The starting design is an antibody Fv aimed at the protein component of ribonuclease P from a Poribacteria bacterium. All structures and binding effects described here are computed, not measured.

Target: MKYEKIRRGWQFEKVYKEGSKYSDDLFVLYALPNNTKEVRIGLTVTKKIGKSVQRNRIKRLIREAIRLTDGILPGNDIVVVARKSSAKLKCYQVKNSLNQLLRRAKLIET

Starting design: VH: QVQLVQSGAEVKKPGSSVKVSCKASGYTFTDYIINWVRQAPGQGLEWMGRVIVNRGFTDYAEKFKKRVTITADKSTSTAYMELSSLRSEDTAVYYCARALKGHGDFDYWGQGTLVTVSS VL: EIVLTQSPDFQSVTPKEKVTITCSANSALYRMYWYQQKPDQSPKLWVHGTSKLASGVPSRFSGSGSGTDFTLTINSLEAEDAATYYCHHVGDLPFTFGGGTKVEIK

Numbering runs sequentially along each chain, not by an antibody scheme. The Fv sits across two target patches. VH covers the end of a helix, where VH Arg50 and VH Asp59 form salt bridges with the target's Glu18 and Lys17, respectively. VL meets the target loops around Asn35 and Gly75, chiefly through CDR-L1.

## Round 1

Q: What happens with tyrosine in place of VH Phe57, leucine in place of VH Lys101 and alanine in place of VH Gly102?

A: Predicted binding is much weaker. The old residues cover the target's Lys17, Glu18 and Gly19, with the glycine making a backbone-to-backbone hydrogen bond to Glu18. The variant has no reliable placement, and no single swap can be blamed.

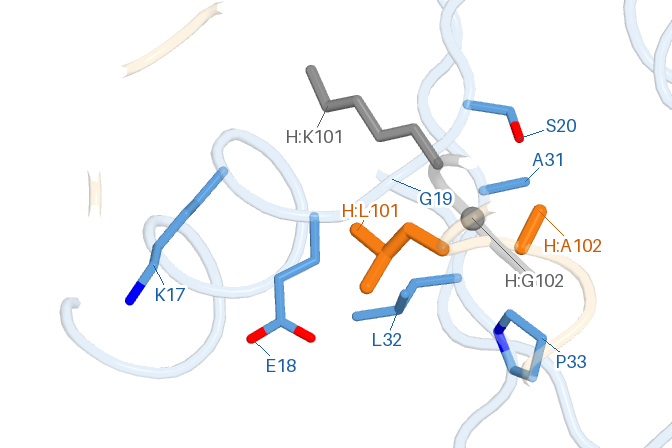
Leucine at VH 101 and alanine at VH 102 are overlaid on the earlier pose near target Glu18 and Gly19, with old side chains gray, new ones orange and target residues blue. The close-ups each come from a single predicted structure, whose polar contacts are dashed; the text counts only contacts that most of the models share.

## Round 2

Q: How about histidine in place of VH Arg50, valine in place of VL Leu29 and glutamate in place of VL Asp92?

A: Predicted binding becomes far weaker. Histidine, shorter and mostly neutral, is probably a poor partner for the target's Glu18. But the leucine's contact with target Asn35 and the aspartate's faint one with target Lys14 are also at stake.

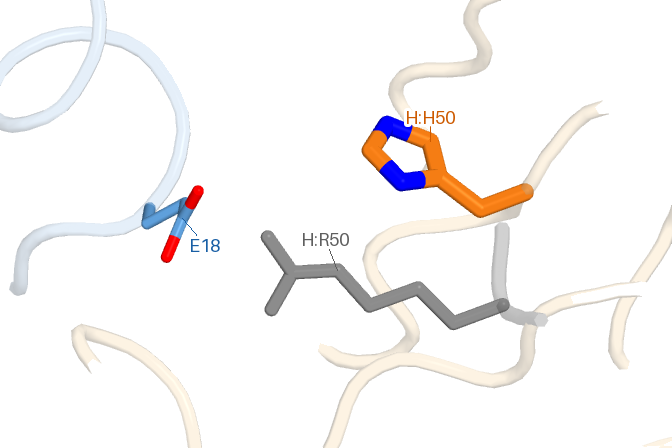
Histidine replaces VH Arg50 near target Glu18.

## Round 3

Q: What does glutamate in place of VH Leu100 do?

A: It makes predicted binding much weaker. This CDR-H3 leucine has no consistent target contact, so contacts do not explain the result. A charge here may unsettle the loop.

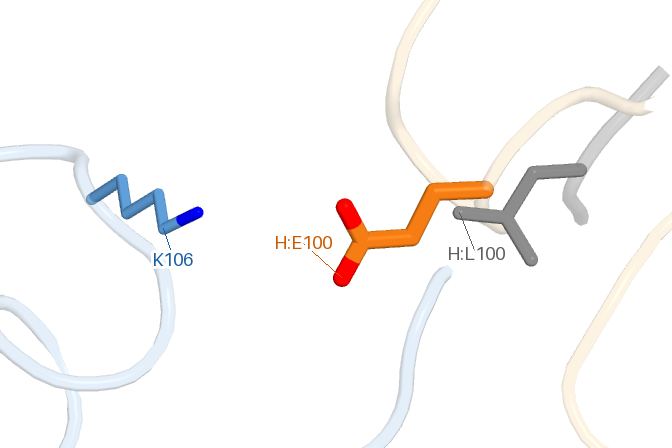
Glutamate replaces VH Leu100, shown with target Lys106.

## Round 4

Q: What follows from phenylalanine in place of VH Lys101, valine in place of VH Gly102 and valine in place of VL Arg31?

A: Far weaker predicted binding. The VH pair normally meets the target's Glu18, while the arginine hydrogen-bonds to target Asn35 and the Gly75 backbone. Greasy side chains may suit these polar patches poorly, though their separate effects are unknown.

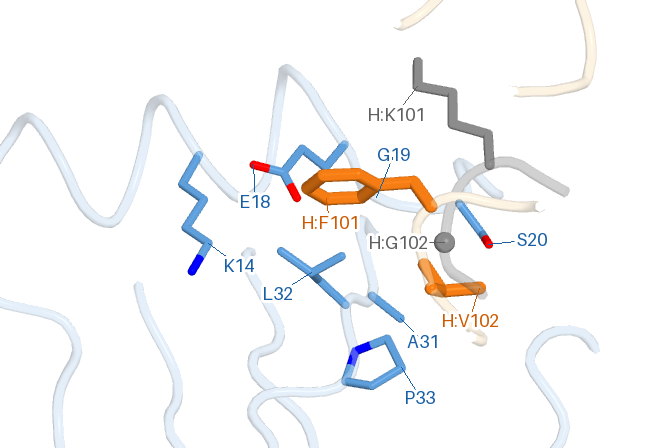
Phenylalanine at VH 101 and valine at VH 102 are overlaid on the earlier pose beside target Glu18, Gly19 and Pro33.

## Round 5

Q: Suppose we put glutamine in place of VH Arg50?

A: Predicted binding is much weaker, and the docking becomes uncertain. Glutamine is polar but uncharged, so it cannot keep the salt bridge to the target's Glu18. That pairing apparently outweighs any repulsion between the arginine and nearby target Lys17.

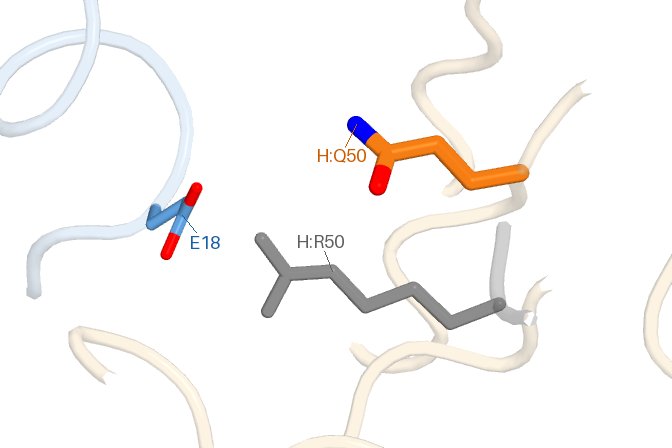
Glutamine replaces VH Arg50 near target Glu18.

## Round 6

Q: How does tyrosine in place of VL Arg31 fare?

A: The model predicts far weaker binding, without a settled pose. Arginine's long, flexible side chain can donate a hydrogen bond to the target's Gly75 backbone. A rigid ring probably cannot reproduce that geometry.

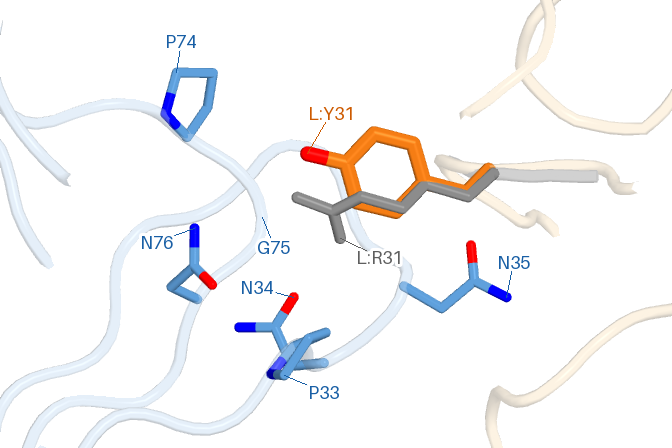
Tyrosine replaces VL Arg31 near target Pro33, Asn35 and Gly75.

## Round 7

Q: What about proline in place of VL Leu93?

A: Predicted binding is essentially unchanged. Neither residue holds a target contact at this CDR-L3 position. VL Asp92 gains a salt bridge to target Lys14 while VH Asp59 loses its bridge to target Lys17, possibly an even trade. Leucine stays.

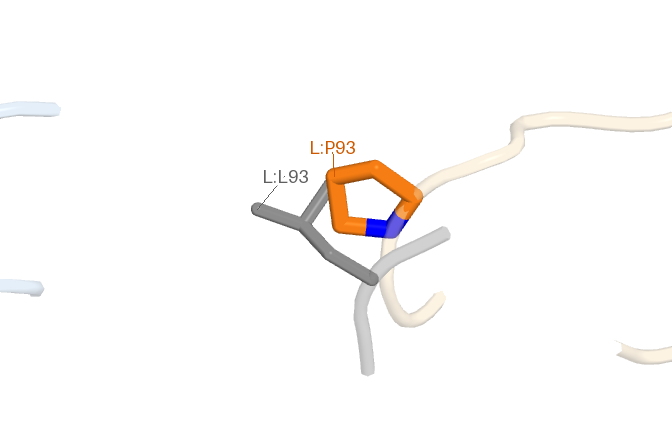
Proline replaces VL Leu93, with no target residue close enough to draw.

## Round 8

Q: What comes of methionine in place of VH Asp59, serine in place of VH Gly102 and serine in place of VL Leu29?

A: Predicted binding turns much weaker. Methionine cannot form the salt bridge to target Lys17, one serine may crowd the backbone bond to target Glu18, and the other offers target Asn35 less surface. Any of these could contribute.

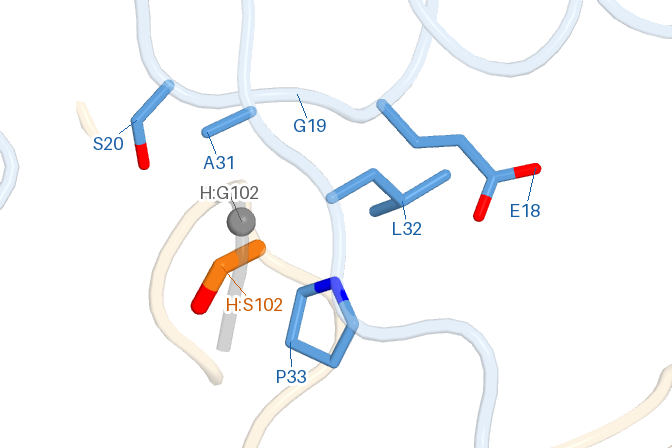
Serine at VH 102 is overlaid on the earlier pose near target Glu18, Gly19 and Pro33.

## Round 9

Q: And lysine in place of VH Arg50, with threonine in place of both VL Leu29 and VL Arg31?

A: This set is predicted to bind far more weakly. Lysine keeps the positive charge opposite target Glu18, but the short threonines replace residues touching target Asn35 and Gly75. Whether lysine alone would serve remains open.

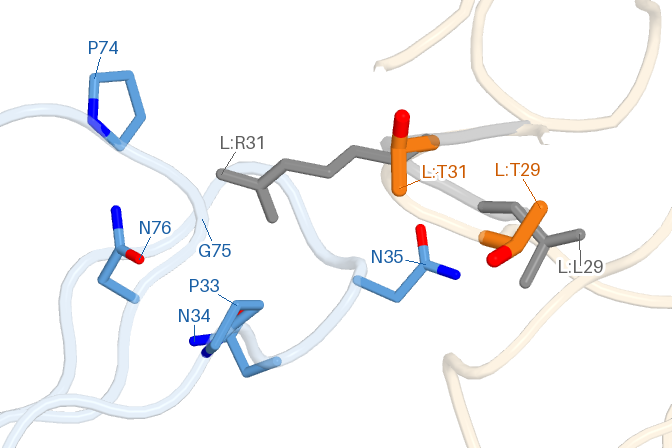
Threonines at VL 29 and VL 31 are overlaid on the earlier pose near target Asn35 and Gly75.

## Round 10

Q: What if we use leucine in place of VH Gly102, asparagine in place of VL Tyr30 and tyrosine in place of VL Asp92?

A: Predicted binding is much weaker. VL Tyr30 lies against the target's Asn35, Thr36, Lys37, Pro74 and Gly75, a spread that asparagine is probably too small to cover. The swaps facing target Glu18 and Lys14 may share the blame.

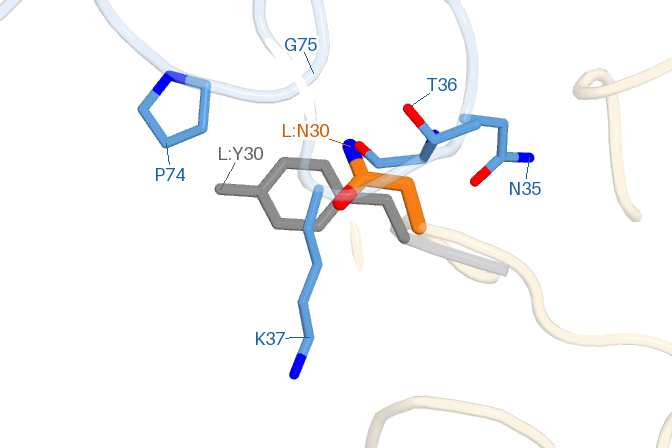
Asparagine at VL 30 is overlaid on the earlier pose beside target Asn35, Lys37 and Pro74.

## Round 11

Q: Where do methionine in place of VH Phe57, isoleucine in place of VL Val90 and tyrosine in place of VL Asp92 lead?

A: To weaker predicted binding. The phenylalanine offers target Lys17 an aromatic face, which methionine lacks. The valine's backbone bonds to target Asn35, and the aspartate grazes target Lys14. Without a trustworthy new pose, the cause is unclear.

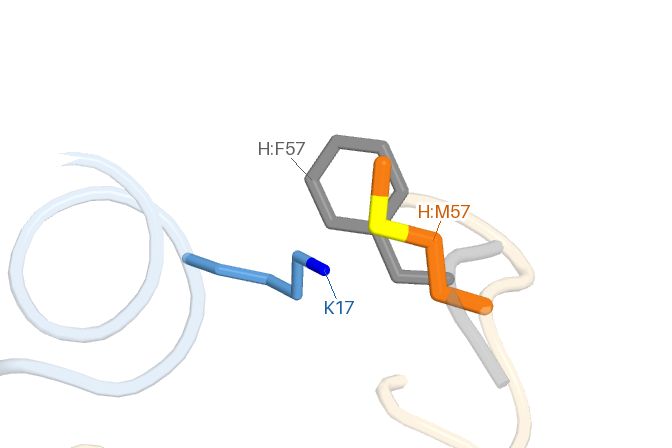
Methionine replaces VH Phe57 near target Lys17.

## Round 12

Q: What is the effect of proline in place of VH Lys101?

A: Predicted binding is far weaker. The lysine rests against the target's Glu18 and Gly19. Proline removes its reach and charge and restricts the backbone, perhaps disturbing the neighbouring hydrogen bond from VH Gly102.

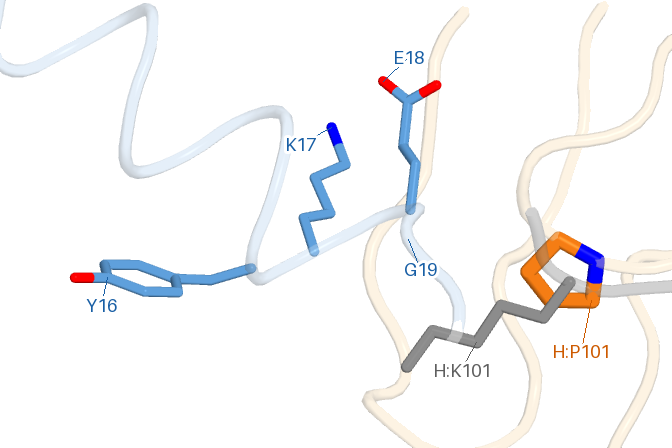
Proline at VH 101 is overlaid on the earlier pose beside target Lys17, Glu18 and Gly19.

## Round 13

Q: What does isoleucine in place of VL Val90 do on its own?

A: It gives much weaker predicted binding. The valine bonds to target Asn35 through its backbone, which isoleucine shares, so that contact offers no direct explanation. There may be little room for an extra carbon.

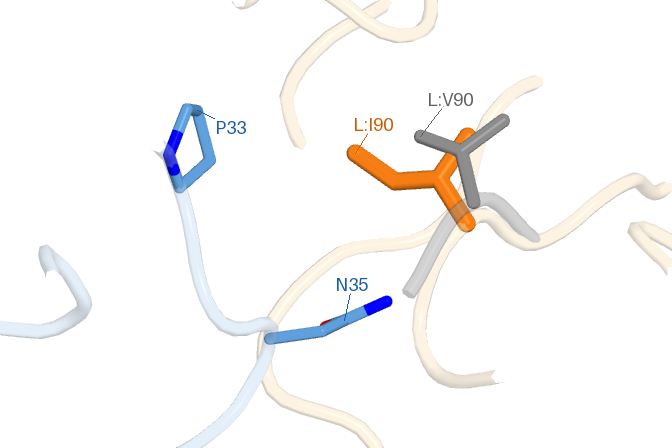
Isoleucine at VL 90 is overlaid on the earlier pose near target Pro33 and Asn35.

## Round 14

Q: How about histidine in place of VL Gly91?

A: Predicted binding stays about level. The glycine only brushes the target's Lys14 and Asn35. With histidine the Fv docks differently, and the new ring finds no lasting contact. The working design is still the starting one.

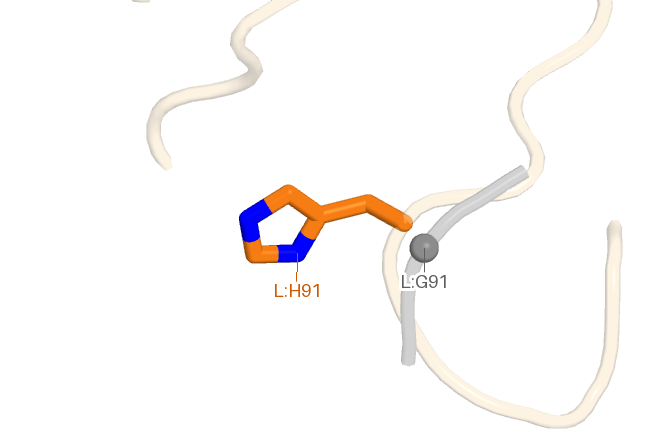
Histidine replaces VL Gly91, with the old binder overlaid on the new pose and no target residue close enough to draw.

## Round 15

Q: What happens with asparagine in place of VH Arg55, leucine in place of VH Gly104 and tyrosine in place of VL Gly91?

A: Predicted binding is much stronger. Neither old VH residue had a steady contact. Now the leucine presses against target Pro33, a natural nonpolar partner, and the asparagine grazes target Lys17. The tyrosine lies against target Asn34 and Asn35, where glycine hardly reached.

CDR-L1 also rearranges its contacts. VL Ala28 gains a backbone bond to target Asn35, and VL Arg31 now meets target Pro33 and bonds to the Asn34 backbone. In exchange, VL Leu29 loses its contact with target Asn35, and VL Tyr30 and VL Arg31 each give up a backbone bond to it.

Filling the space beside two glycines plausibly helps, but no swap is tested alone. All three enter the working design.

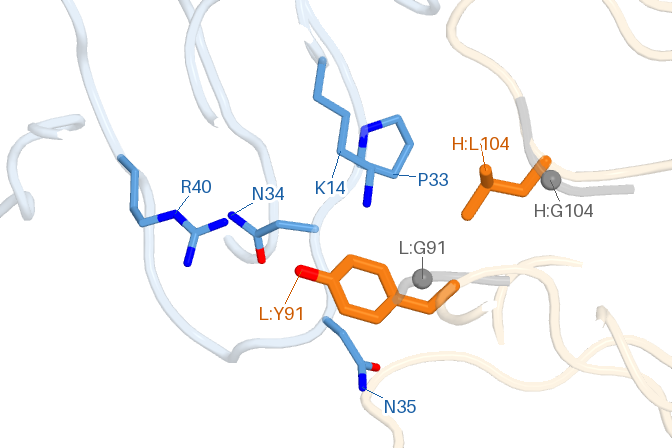
Tyrosine at VL 91 and leucine at VH 104 are shown with target Lys14, Pro33, Asn34 and Asn35.

## Round 16

Q: On this working design, what does proline in place of VL Leu93 do?

A: Predicted binding is stronger, and the swap is kept. The position still makes no steady contact, but target Lys14 gains a hydrogen bond from the VL Tyr91 backbone and a salt bridge with VL Asp92. Proline may hold the loop in a suitable shape. The same swap was neutral in round 7, so its value appears to depend on its surroundings.

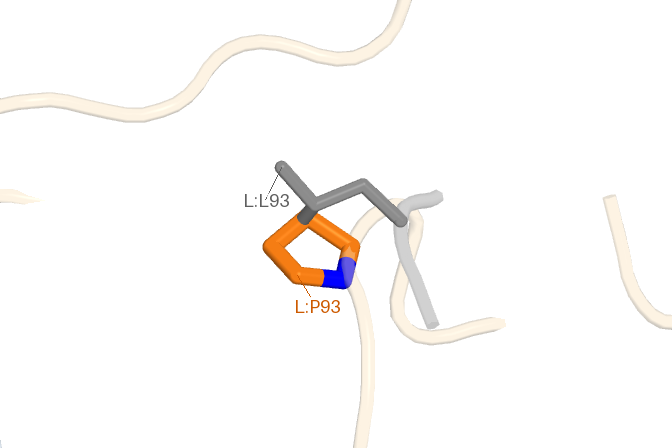
Proline replaces VL Leu93, with no target residue near enough to show.

## Round 17

Q: What about valine in place of VL Thr50?

A: Predicted binding hardly moves. The two side chains are similar in shape, and neither engages the target consistently from this CDR-L2 position. Threonine stays.

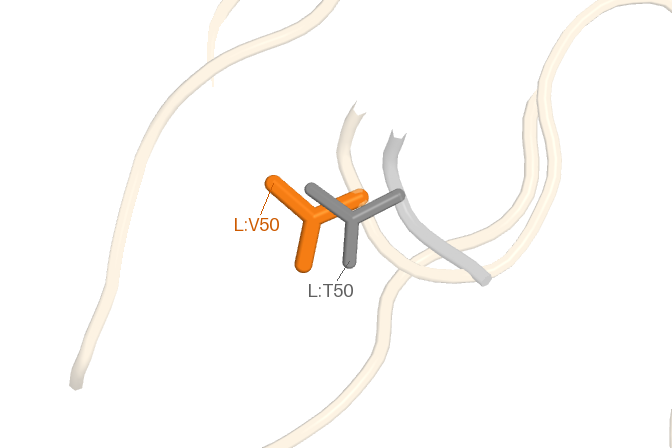
Valine replaces VL Thr50, with no target residue close enough to draw.

## What the target wants

The best design comes from round 16 and carries VH Asn55, VH Leu104, VL Tyr91 and VL Pro93. Its modelled interface is confident, and its predicted binding is much stronger than at the start.

Final design: VH: QVQLVQSGAEVKKPGSSVKVSCKASGYTFTDYIINWVRQAPGQGLEWMGRVIVNNGFTDYAEKFKKRVTITADKSTSTAYMELSSLRSEDTAVYYCARALKGHLDFDYWGQGTLVTVSS VL: EIVLTQSPDFQSVTPKEKVTITCSANSALYRMYWYQQKPDQSPKLWVHGTSKLASGVPSRFSGSGSGTDFTLTINSLEAEDAATYYCHHVYDPPFTFGGGTKVEIK

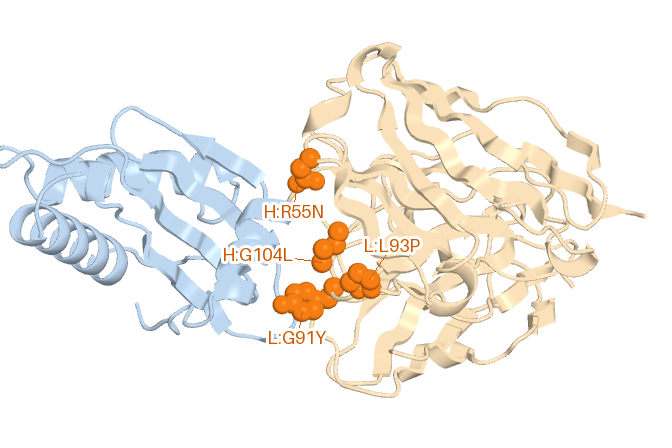
The final complex shows the target in pale blue, the binder in pale orange and the side chains that differ from the start as orange spheres.

At the target's Lys17 and Glu18, the predictions favor arginine at VH 50 for the salt bridge, nonpolar cover from VH Ile52 and VH Phe57, and a long lysine at VH 101. VH Gly102 supplies a backbone bond. Every variant replacing it has weaker predicted binding, though always alongside other swaps.

Across the target's Pro33 to Lys37, Pro74 and Gly75, they favor a broad ring at VL 30, arginine at VL 31 to bond to the target backbone, and, as part of one set, leucine at VH 104 and tyrosine at VL 91. For target Lys14, they favor an acidic VL 92 supported by proline at VL 93.

The predictions argue against neutralizing VH 50, putting glutamate at VH 100 or proline at VH 101, replacing VL Arg31 with tyrosine, and enlarging VL Val90 to isoleucine.